Student: The target is a DUF7480 domain-containing protein from Serratia, or possibly one domain of it: MARKALLLTLPLLLSGCWMGDKFPLYPAQASVVNSRVCVFVNQDDIAAKGEDVRRITIWHNASGAYVYEKAYGDKLNKLSLTPGQCQPGIAEYNFVPEQGYSVTVNTAHNAYIANFVVSRQGEEIALKKR

The starting design is a 69-residue minibinder: SIVRTARTISDPEELIKFFNRAGREAGADEDELNYLLQEAAQAVMDGDARGYERAIADLMRLAAELEAQ

The predicted pose of the binder on its target:
């Protein structure tokens, strides 16, 4: 699969990736579950069936830098991309209120991106989508 | 100009920080800017020189569009 898939993708690169102008963006969603940020991908937004998560990252917009990264493998520490299910690593990150973040869930071929601002509502957090 | 200044920066991390600041000040669409910056940063992390060059080219195009407004 990996060797044949790489060979099959080479002609597509030569046929002009920049003819499409922008890199494809697939949406992910963010919500608050049990007082923690939950990032998930809706069934209708899944770009391919049976994907495994390769990497989860959190980008801090104001600093222009990643503040969190977790990688997942094929066997040890494997994570399947399940529609509607909260991604596990993000709940551990302490988002700073009133700041914008981009959370990306990468698979081998796709990226699912949620953009939000964290806000404080009393003793709880809330999210504003952008 | 953003494009002219960008060409003087050789360190990839400093260039990414420059595009972040300059793009925001020029009113770039935040989702597009963040995505392109992340593509560049991810390419640096992965040692992907081709991916980095492509992401920088897209940031240059974005900067040129902003300056033409």
């Amino acid at each position: 699969m990996a060797r044949k898939a790489l060979l099959l993708t080479l002609p597509l690169l030569l046929s002009g990736c920049w003819m499409g102008d922008k890199f494809p963006l697939y949406p992910a969603q963010a919500s608050v579950v049990n007082s923690r940020v939950c990032v998930f991908v809706n069934q209708d937004d899944i770009a391919a069936k049976g994907e495994d998560v390769r990497r989860i990252t959190i980008w801090h917009n104001a600093s222009g830098a990643y503040v969190y990264e977790k990688a997942y493998g094929d066997k040890l520490n494997k994570l399947s991309l399940t529609p509607g299910q909260c991604q596990p690593g993000i709940a551990e990150y302490n988002f700073v209120p009133e700041q914008g973040y981009s959370v990306t869930v990468n698979t081998a071929h796709n990226a699912y991106i949620a953009n939000f601002v964290v806000s404080r509502q009393g003793e709880e957090i809330a999210l504003k989508k952008r | 100009s953003i494009v002219r200044t960008a060409r003087t920066i050789s360190d990839p991390e400093e260039l990414i920080k420059f595009f972040n600041r300059a793009g925001r000040e020029a009113g770039a669409d935040e989702d597009e800017l963040n995505y392109l910056l992340q593509e560049a940063a991810q390419a640096v992390m992965d040692g992907d020189a081709r991916g980095y060059e492509r992401a920088i080219a897209d940031l240059m195009r974005l900067a040129a569009e902003l300056e033409a407004q």

How does it sit?

Tutor: Every structure and binding effect discussed here is a computational prediction, not a measurement. The binder's third helix lies across target strands, with Leu37, Gln38, Ala41 and Met45 gathered around the target's Trp59 and Tyr66. From the second helix, Asn20 and Arg24 reach the target backbone at Ala62 and Asn61.

Student: The first trial is p.Asn34Leu, in the third helix, where Asn34 hydrogen-bonds to target Asn61. How does it fare?

Tutor: It ranks worse than the start, with no reliable placement on the target. Leucine's side chain cannot hydrogen-bond, which may be the cost.

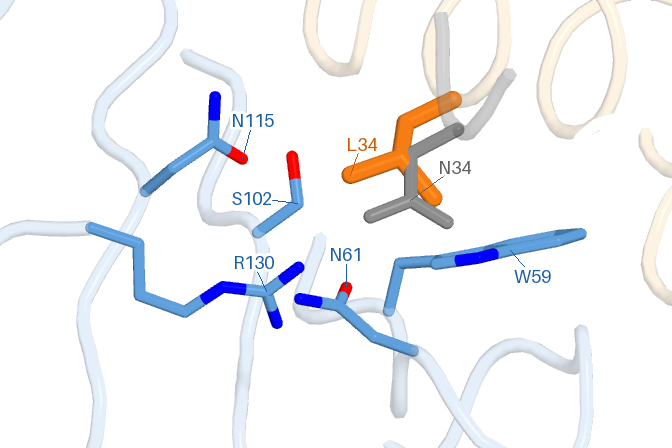
The p.Asn34Leu site, with the old side chain gray, the new one orange, and target residues including Trp59 and Asn61 blue. In every panel, a dashed line is a polar contact in that particular model; only those that persist from model to model count as bonds in the text.

Student: What about p.Glu30His? Binder Glu30 rests against target Arg130 in a salt bridge.

Tutor: That ranks lower than the start. Its pose is uncertain, but a mostly neutral histidine would probably pair less well with arginine.

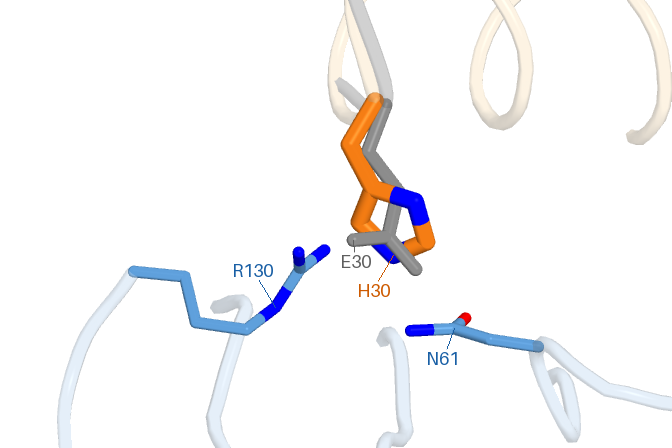
The p.Glu30His variant laid onto the earlier pose, beside target Asn61 and Arg130.

Student: Binder Leu37 lies against target Trp59. What does p.Leu37Phe do?

Tutor: It lowers the ranking, and no convincing pose emerges. The larger, rigid ring may not fit where leucine does.

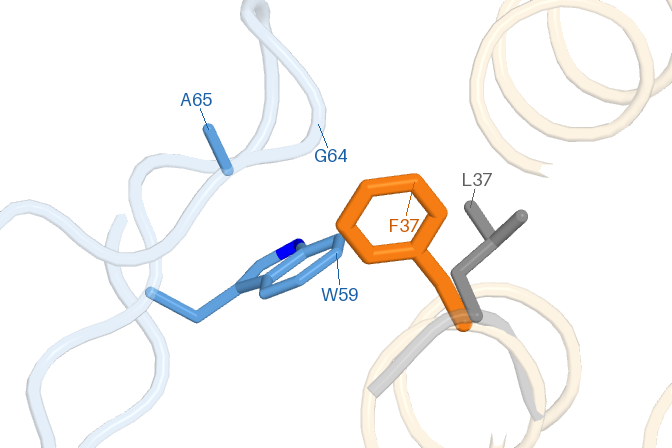
The p.Leu37Phe variant overlaid on the earlier pose, near target Trp59 and Gly64.

Student: And p.Asn20Lys? Asn20 hydrogen-bonds to the backbone of target Ala62 and touches Gly64.

Tutor: It ranks worse, so the start remains the best design so far. The placement is unresolved; a long, charged side chain may suit this stretch of backbone poorly.

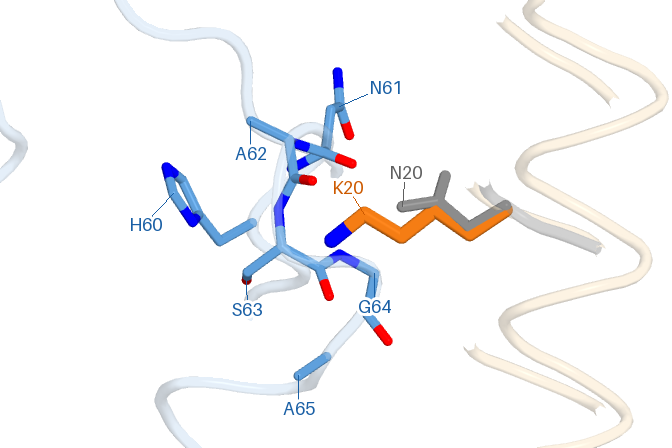
The p.Asn20Lys variant on the earlier pose, with target His60 through Ala65.

Student: In the fourth helix, p.Arg54Val replaces an arginine that leans on target Trp18. Does it matter?

Tutor: The ranking is about level, and the edit is not kept. Val54 finds no steady partner. As the pose shifts, binder Gln42 gains a hydrogen bond to target Arg55, while binder Asp46 loses its salt bridge there and Ala41 leaves target Tyr66. These changes may offset each other.

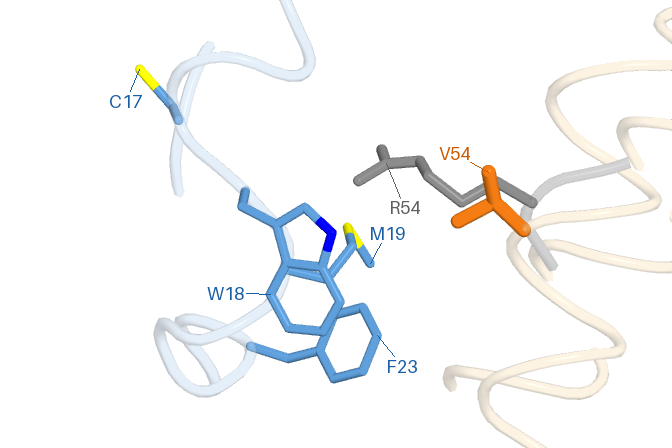
The p.Arg54Val site with target Trp18, Met19 and Phe23.

Student: What if p.Asn20His replaces that asparagine beside target Ala62 and Gly64?

Tutor: This ranks higher and becomes the best design so far. His20 hydrogen-bonds to the backbone of both and nestles against target Ser63 and Gly64. The pose shifts, bringing binder Asn34 against target Trp59 and Asn61, though Arg24 loses its bond to Asn61. A compact ring that both packs and hydrogen-bonds seems to suit this spot.

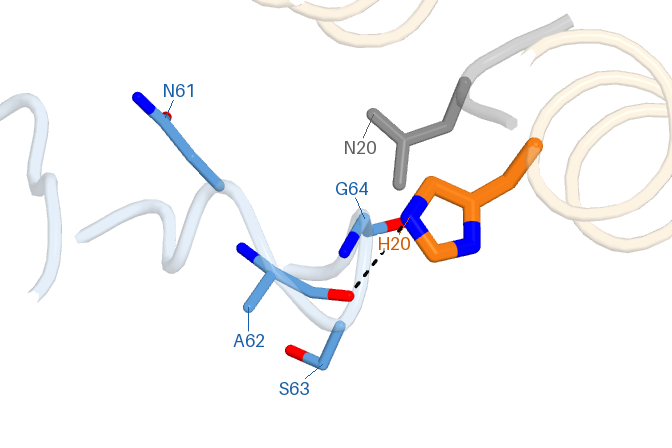
The p.Asn20His site with target Asn61 through Gly64.

Student: With His20 carried forward, Asn34 hydrogen-bonds to target Trp59 and touches both it and Asn61. How does p.Asn34Ser do?

Tutor: Far worse in rank, and without a dependable pose. Serine is polar but perhaps too short to make those contacts.

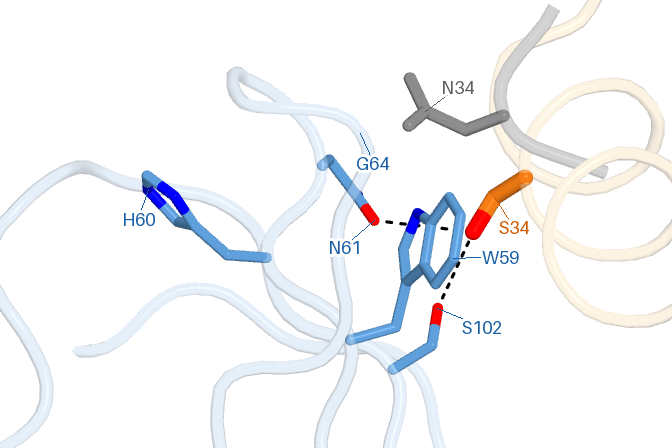
The p.Asn34Ser site with target Trp59, Asn61 and Ser102.

Student: Binder Ala41 sits against target Trp59 and Tyr66. What comes of p.Ala41Ser?

Tutor: It ranks much lower, and its position on the target is unclear. Burying a hydroxyl against those rings probably strips it of water without supplying a good partner.

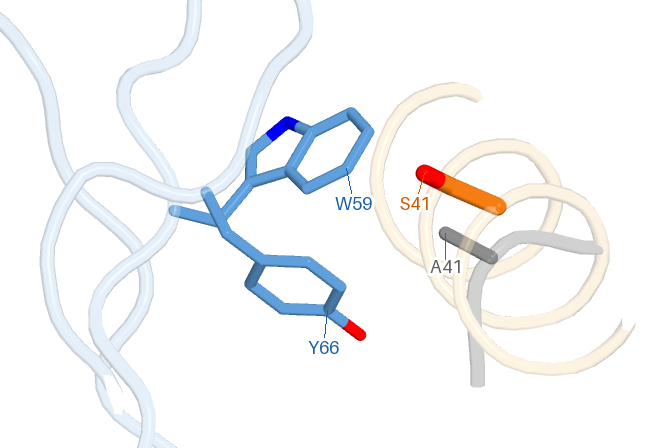
The p.Ala41Ser site with target Trp59 and Tyr66.

Student: How about p.Asn34Asp, at the asparagine touching target Trp59 and Asn61?

Tutor: That ranks far below the best design so far, with no trustworthy pose. Aspartate keeps the shape but adds charge and loses the amide's hydrogen-bond donor; either could be responsible.

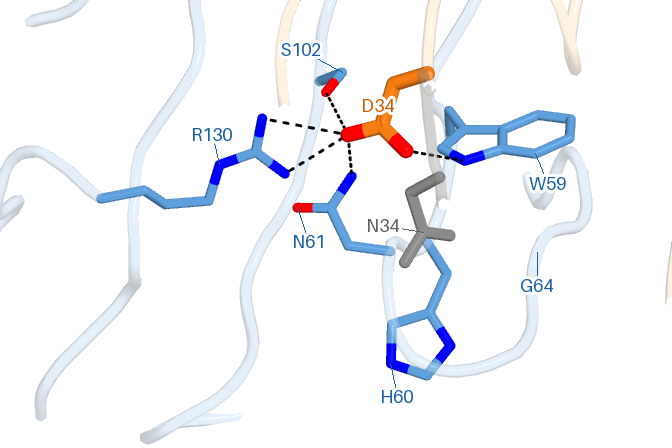
The p.Asn34Asp site with target Trp59, Asn61 and Arg130.

Student: Binder Gln42 now hydrogen-bonds to target Tyr66. What happens with p.Gln42Met?

Tutor: The design ranks better, so Met42 joins His20 in the best design so far. In a shifted pose, it lies against target Arg55 and Tyr66. Its flexible, nonpolar chain plausibly conforms to the ring and to arginine's hydrocarbon stem.

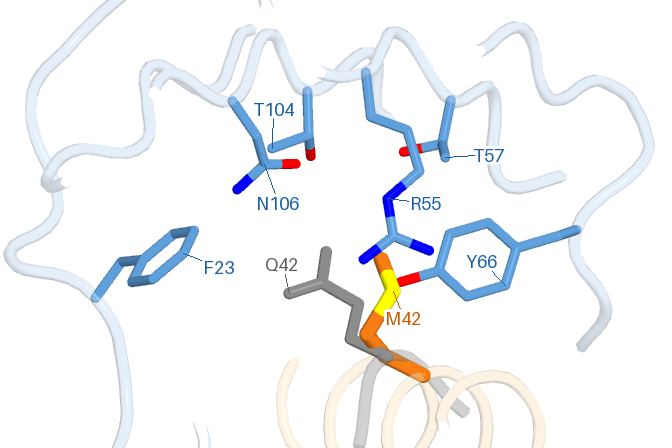
The p.Gln42Met site with target Arg55, Thr57 and Tyr66.

Student: On this background Asn34 still meets target Trp59 and Asn61. How does p.Asn34Leu fare here?

Tutor: It ranks far worse and cannot be placed with confidence. Leucine is of similar size, so the missing amide is the likely problem.

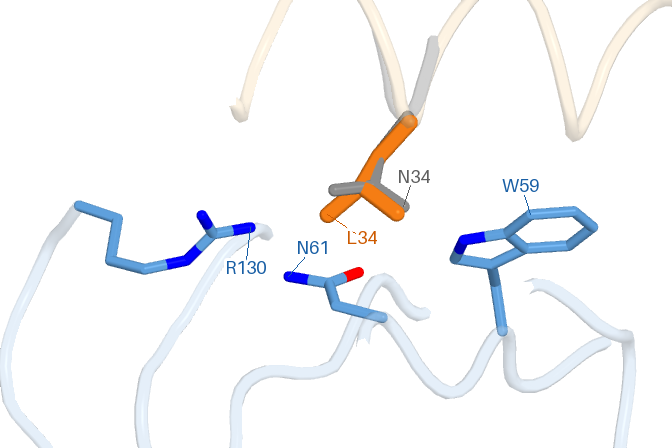
The p.Asn34Leu variant superimposed on the earlier pose, near target Trp59 and Asn61.

Student: And p.Met42Asp, replacing the methionine against target Arg55 and Tyr66?

Tutor: The ranking falls steeply, and no clear pose results. Although aspartate might seem a partner for arginine, it is probably too short and polar to replace methionine's packing.

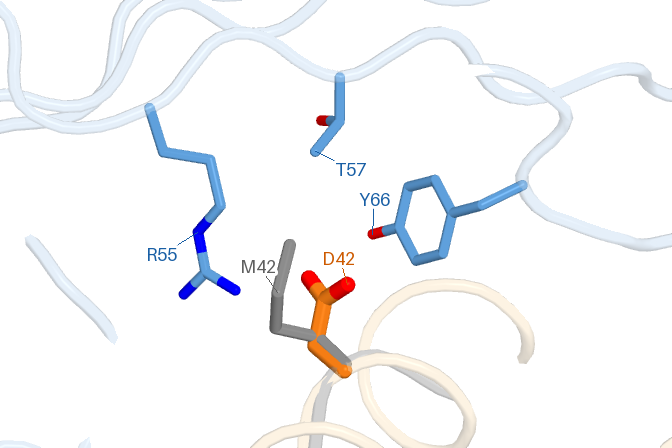
The p.Met42Asp variant on the earlier pose, beside target Arg55 and Tyr66.

Student: Binder Gln38 touches target Trp59 and Tyr66, hydrogen-bonds to Ser102, and bonds to Tyr66 through its own backbone. What does p.Gln38Leu do?

Tutor: It ranks about the same, so Gln38 stays. Leu38 keeps the ring contacts without the hydrogen bonds. The pose shifts: binder Asn34 gains bonds to target Asn61 and Ser102 but stops packing against Trp59, Met42 loses its contacts, and Met45 reaches target Arg55. The gains may balance the losses.

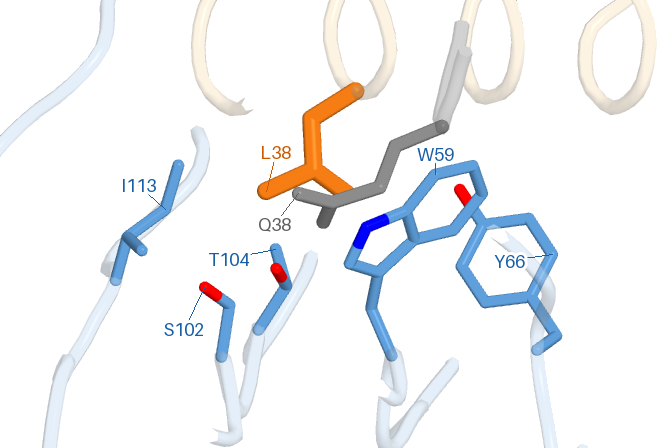
The p.Gln38Leu site with target Trp59, Tyr66 and Ser102.

Student: Binder Tyr35 rests on target Leu25. What about p.Tyr35Leu?

Tutor: It ranks higher, and the best design so far now carries His20, Leu35 and Met42. Leu35 touches the same Leu25, so the contacts alone don't explain the gain. A smaller nonpolar side chain may simply fit more easily.

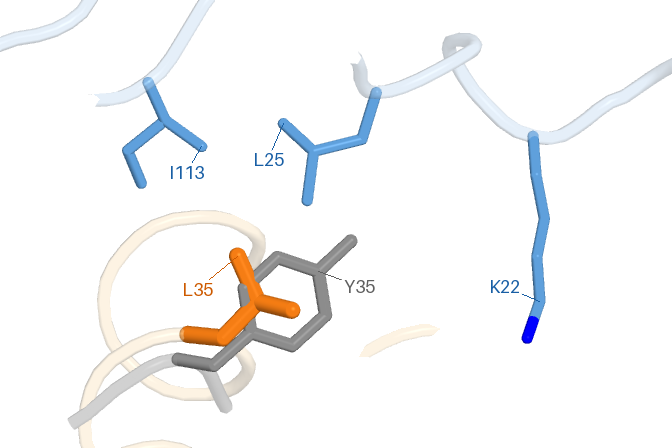
The p.Tyr35Leu site with target Lys22, Leu25 and Ile113.

Student: With Leu35 next door, what does p.Asn34Leu do? Asn34 still bonds to target Trp59 and touches Asn61.

Tutor: It ranks much worse, with no credible placement. Leucine has now lowered the rank on each background tried, which, with serine and aspartate, suggests a need for the neutral amide.

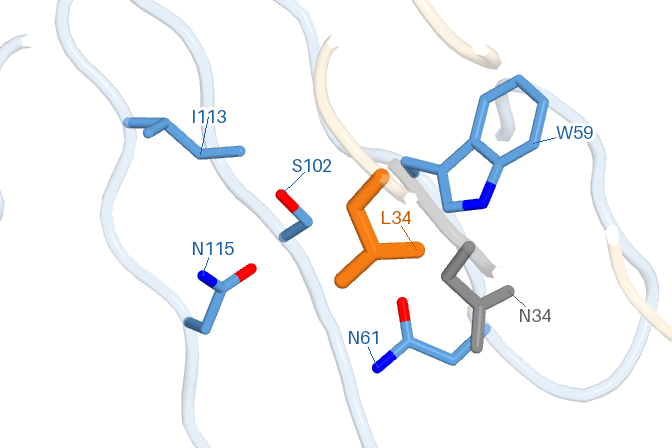
The p.Asn34Leu site with target Trp59, Asn61 and Ser102.

Student: Binder Asp31 only grazes target Arg130. How does p.Asp31Tyr compare?

Tutor: The rank hardly moves, and Asp31 stays. Tyr31 lies against Arg130 and binder Arg54 meets target Lys22, while Leu35 parts from target Leu25. That may be an even trade.

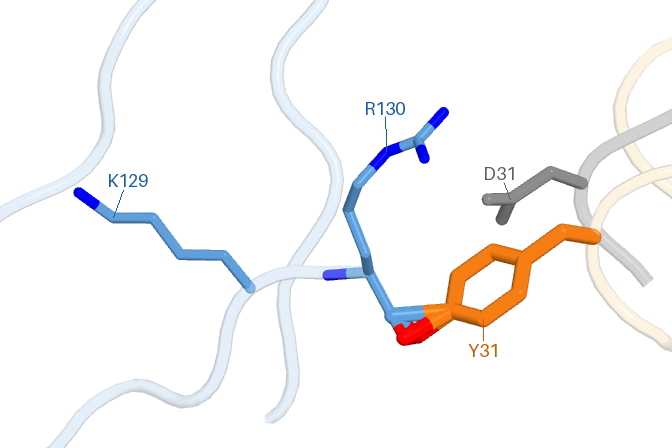
The p.Asp31Tyr site with target Lys129 and Arg130.

Student: His20 now bonds to the target backbone at Asn61, Ala62 and Gly64, and sits against Ser63 and Gly64. What follows from p.His20Gln?

Tutor: A far lower rank. Gln20 keeps the Asn61 and Ala62 bonds but loses Ser63 and Gly64. Binder Asn34 also loses target Trp59, although Arg24 regains its bond to the Asn61 backbone. The histidine ring seems to seat the binder in a way that the amides and lysine do not.

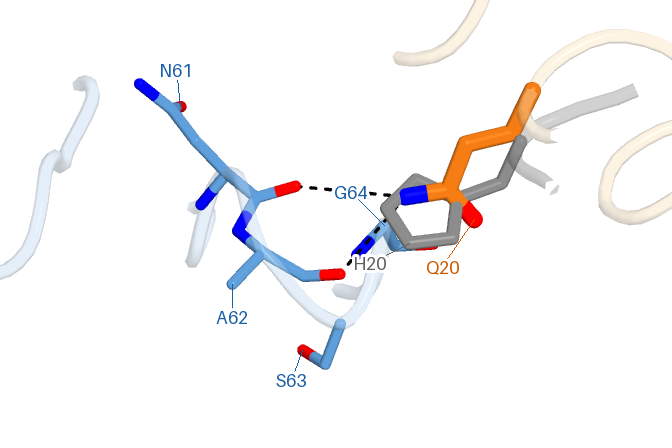
The p.His20Gln site with target Asn61 through Gly64.

Student: What about p.Met42Trp, where methionine lies against target Arg55 and Tyr66?

Tutor: It ranks far worse. Trp42 reaches target Phe23, Leu25, Thr104 and Ala111 and hydrogen-bonds to Tyr66, and binder Met45 meets target Arg55. However, binder Gln38 loses its hold on Tyr66. The bulky ring may disturb the central packing more than its new contacts repay.

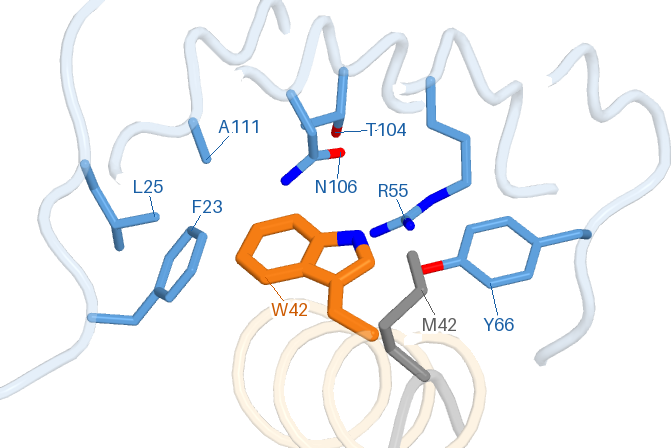
The p.Met42Trp site with target Phe23, Leu25, Arg55 and Tyr66.

Student: Binder Asp46 forms a salt bridge with target Arg55. What does p.Asp46Tyr do?

Tutor: The design ranks much lower. Tyr46 touches target Phe23 instead, and binder Glu30 gains a salt bridge to target Arg130. Losing the Arg55 pairing may be the cost, though p.Arg54Val lost it with little effect, so tyrosine's bulk could also matter.

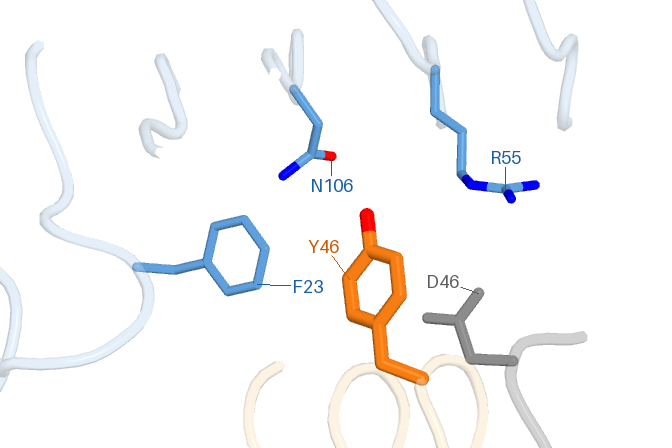
The p.Asp46Tyr site with target Phe23, Arg55 and Asn106.

Student: Which design comes out best overall?

Tutor: The one carrying p.Asn20His + p.Tyr35Leu + p.Gln42Met, which ranks far higher than the start and has a confidently predicted interface. Its sequence is: SIVRTARTISDPEELIKFFHRAGREAGADEDELNLLLQEAAMAVMDGDARGYERAIADLMRLAAELEAQ

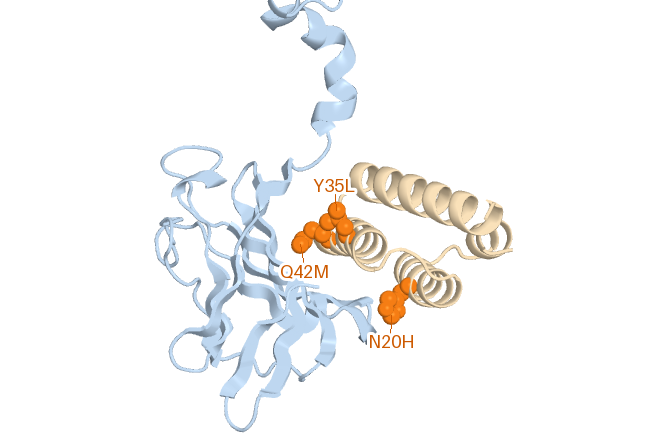
The whole final complex, with the target pale blue, the binder pale orange, and side chains that differ from the start as orange spheres.

Student: So what does this target want from a binder?

Tutor: The predictions favor a helix fitted closely over target Trp59 and Tyr66, using binder Leu37, Gln38, Ala41, Met42 and Met45. Position 41 appears to need a small nonpolar side chain and position 42 a flexible nonpolar one, while 38 accepts leucine as well as glutamine. At 35, beside target Leu25, leucine is preferred to tyrosine.

Around that core, they favor particular polar groups: histidine at 20 against the target backbone from Asn61 to Gly64, asparagine at 34 beside target Trp59 and Asn61, and aspartate at 46 facing target Arg55. Glutamate does better than histidine at 30, whereas 31 and 54 each tolerate the replacement tried.

They disfavor extra aromatic bulk at 37, 42 or 46, a hydroxyl at 41, a negative charge at 42, and lysine or glutamine at 20. Most consistently, they disfavor replacing Asn34, whether with a nonpolar, a shorter or a charged side chain.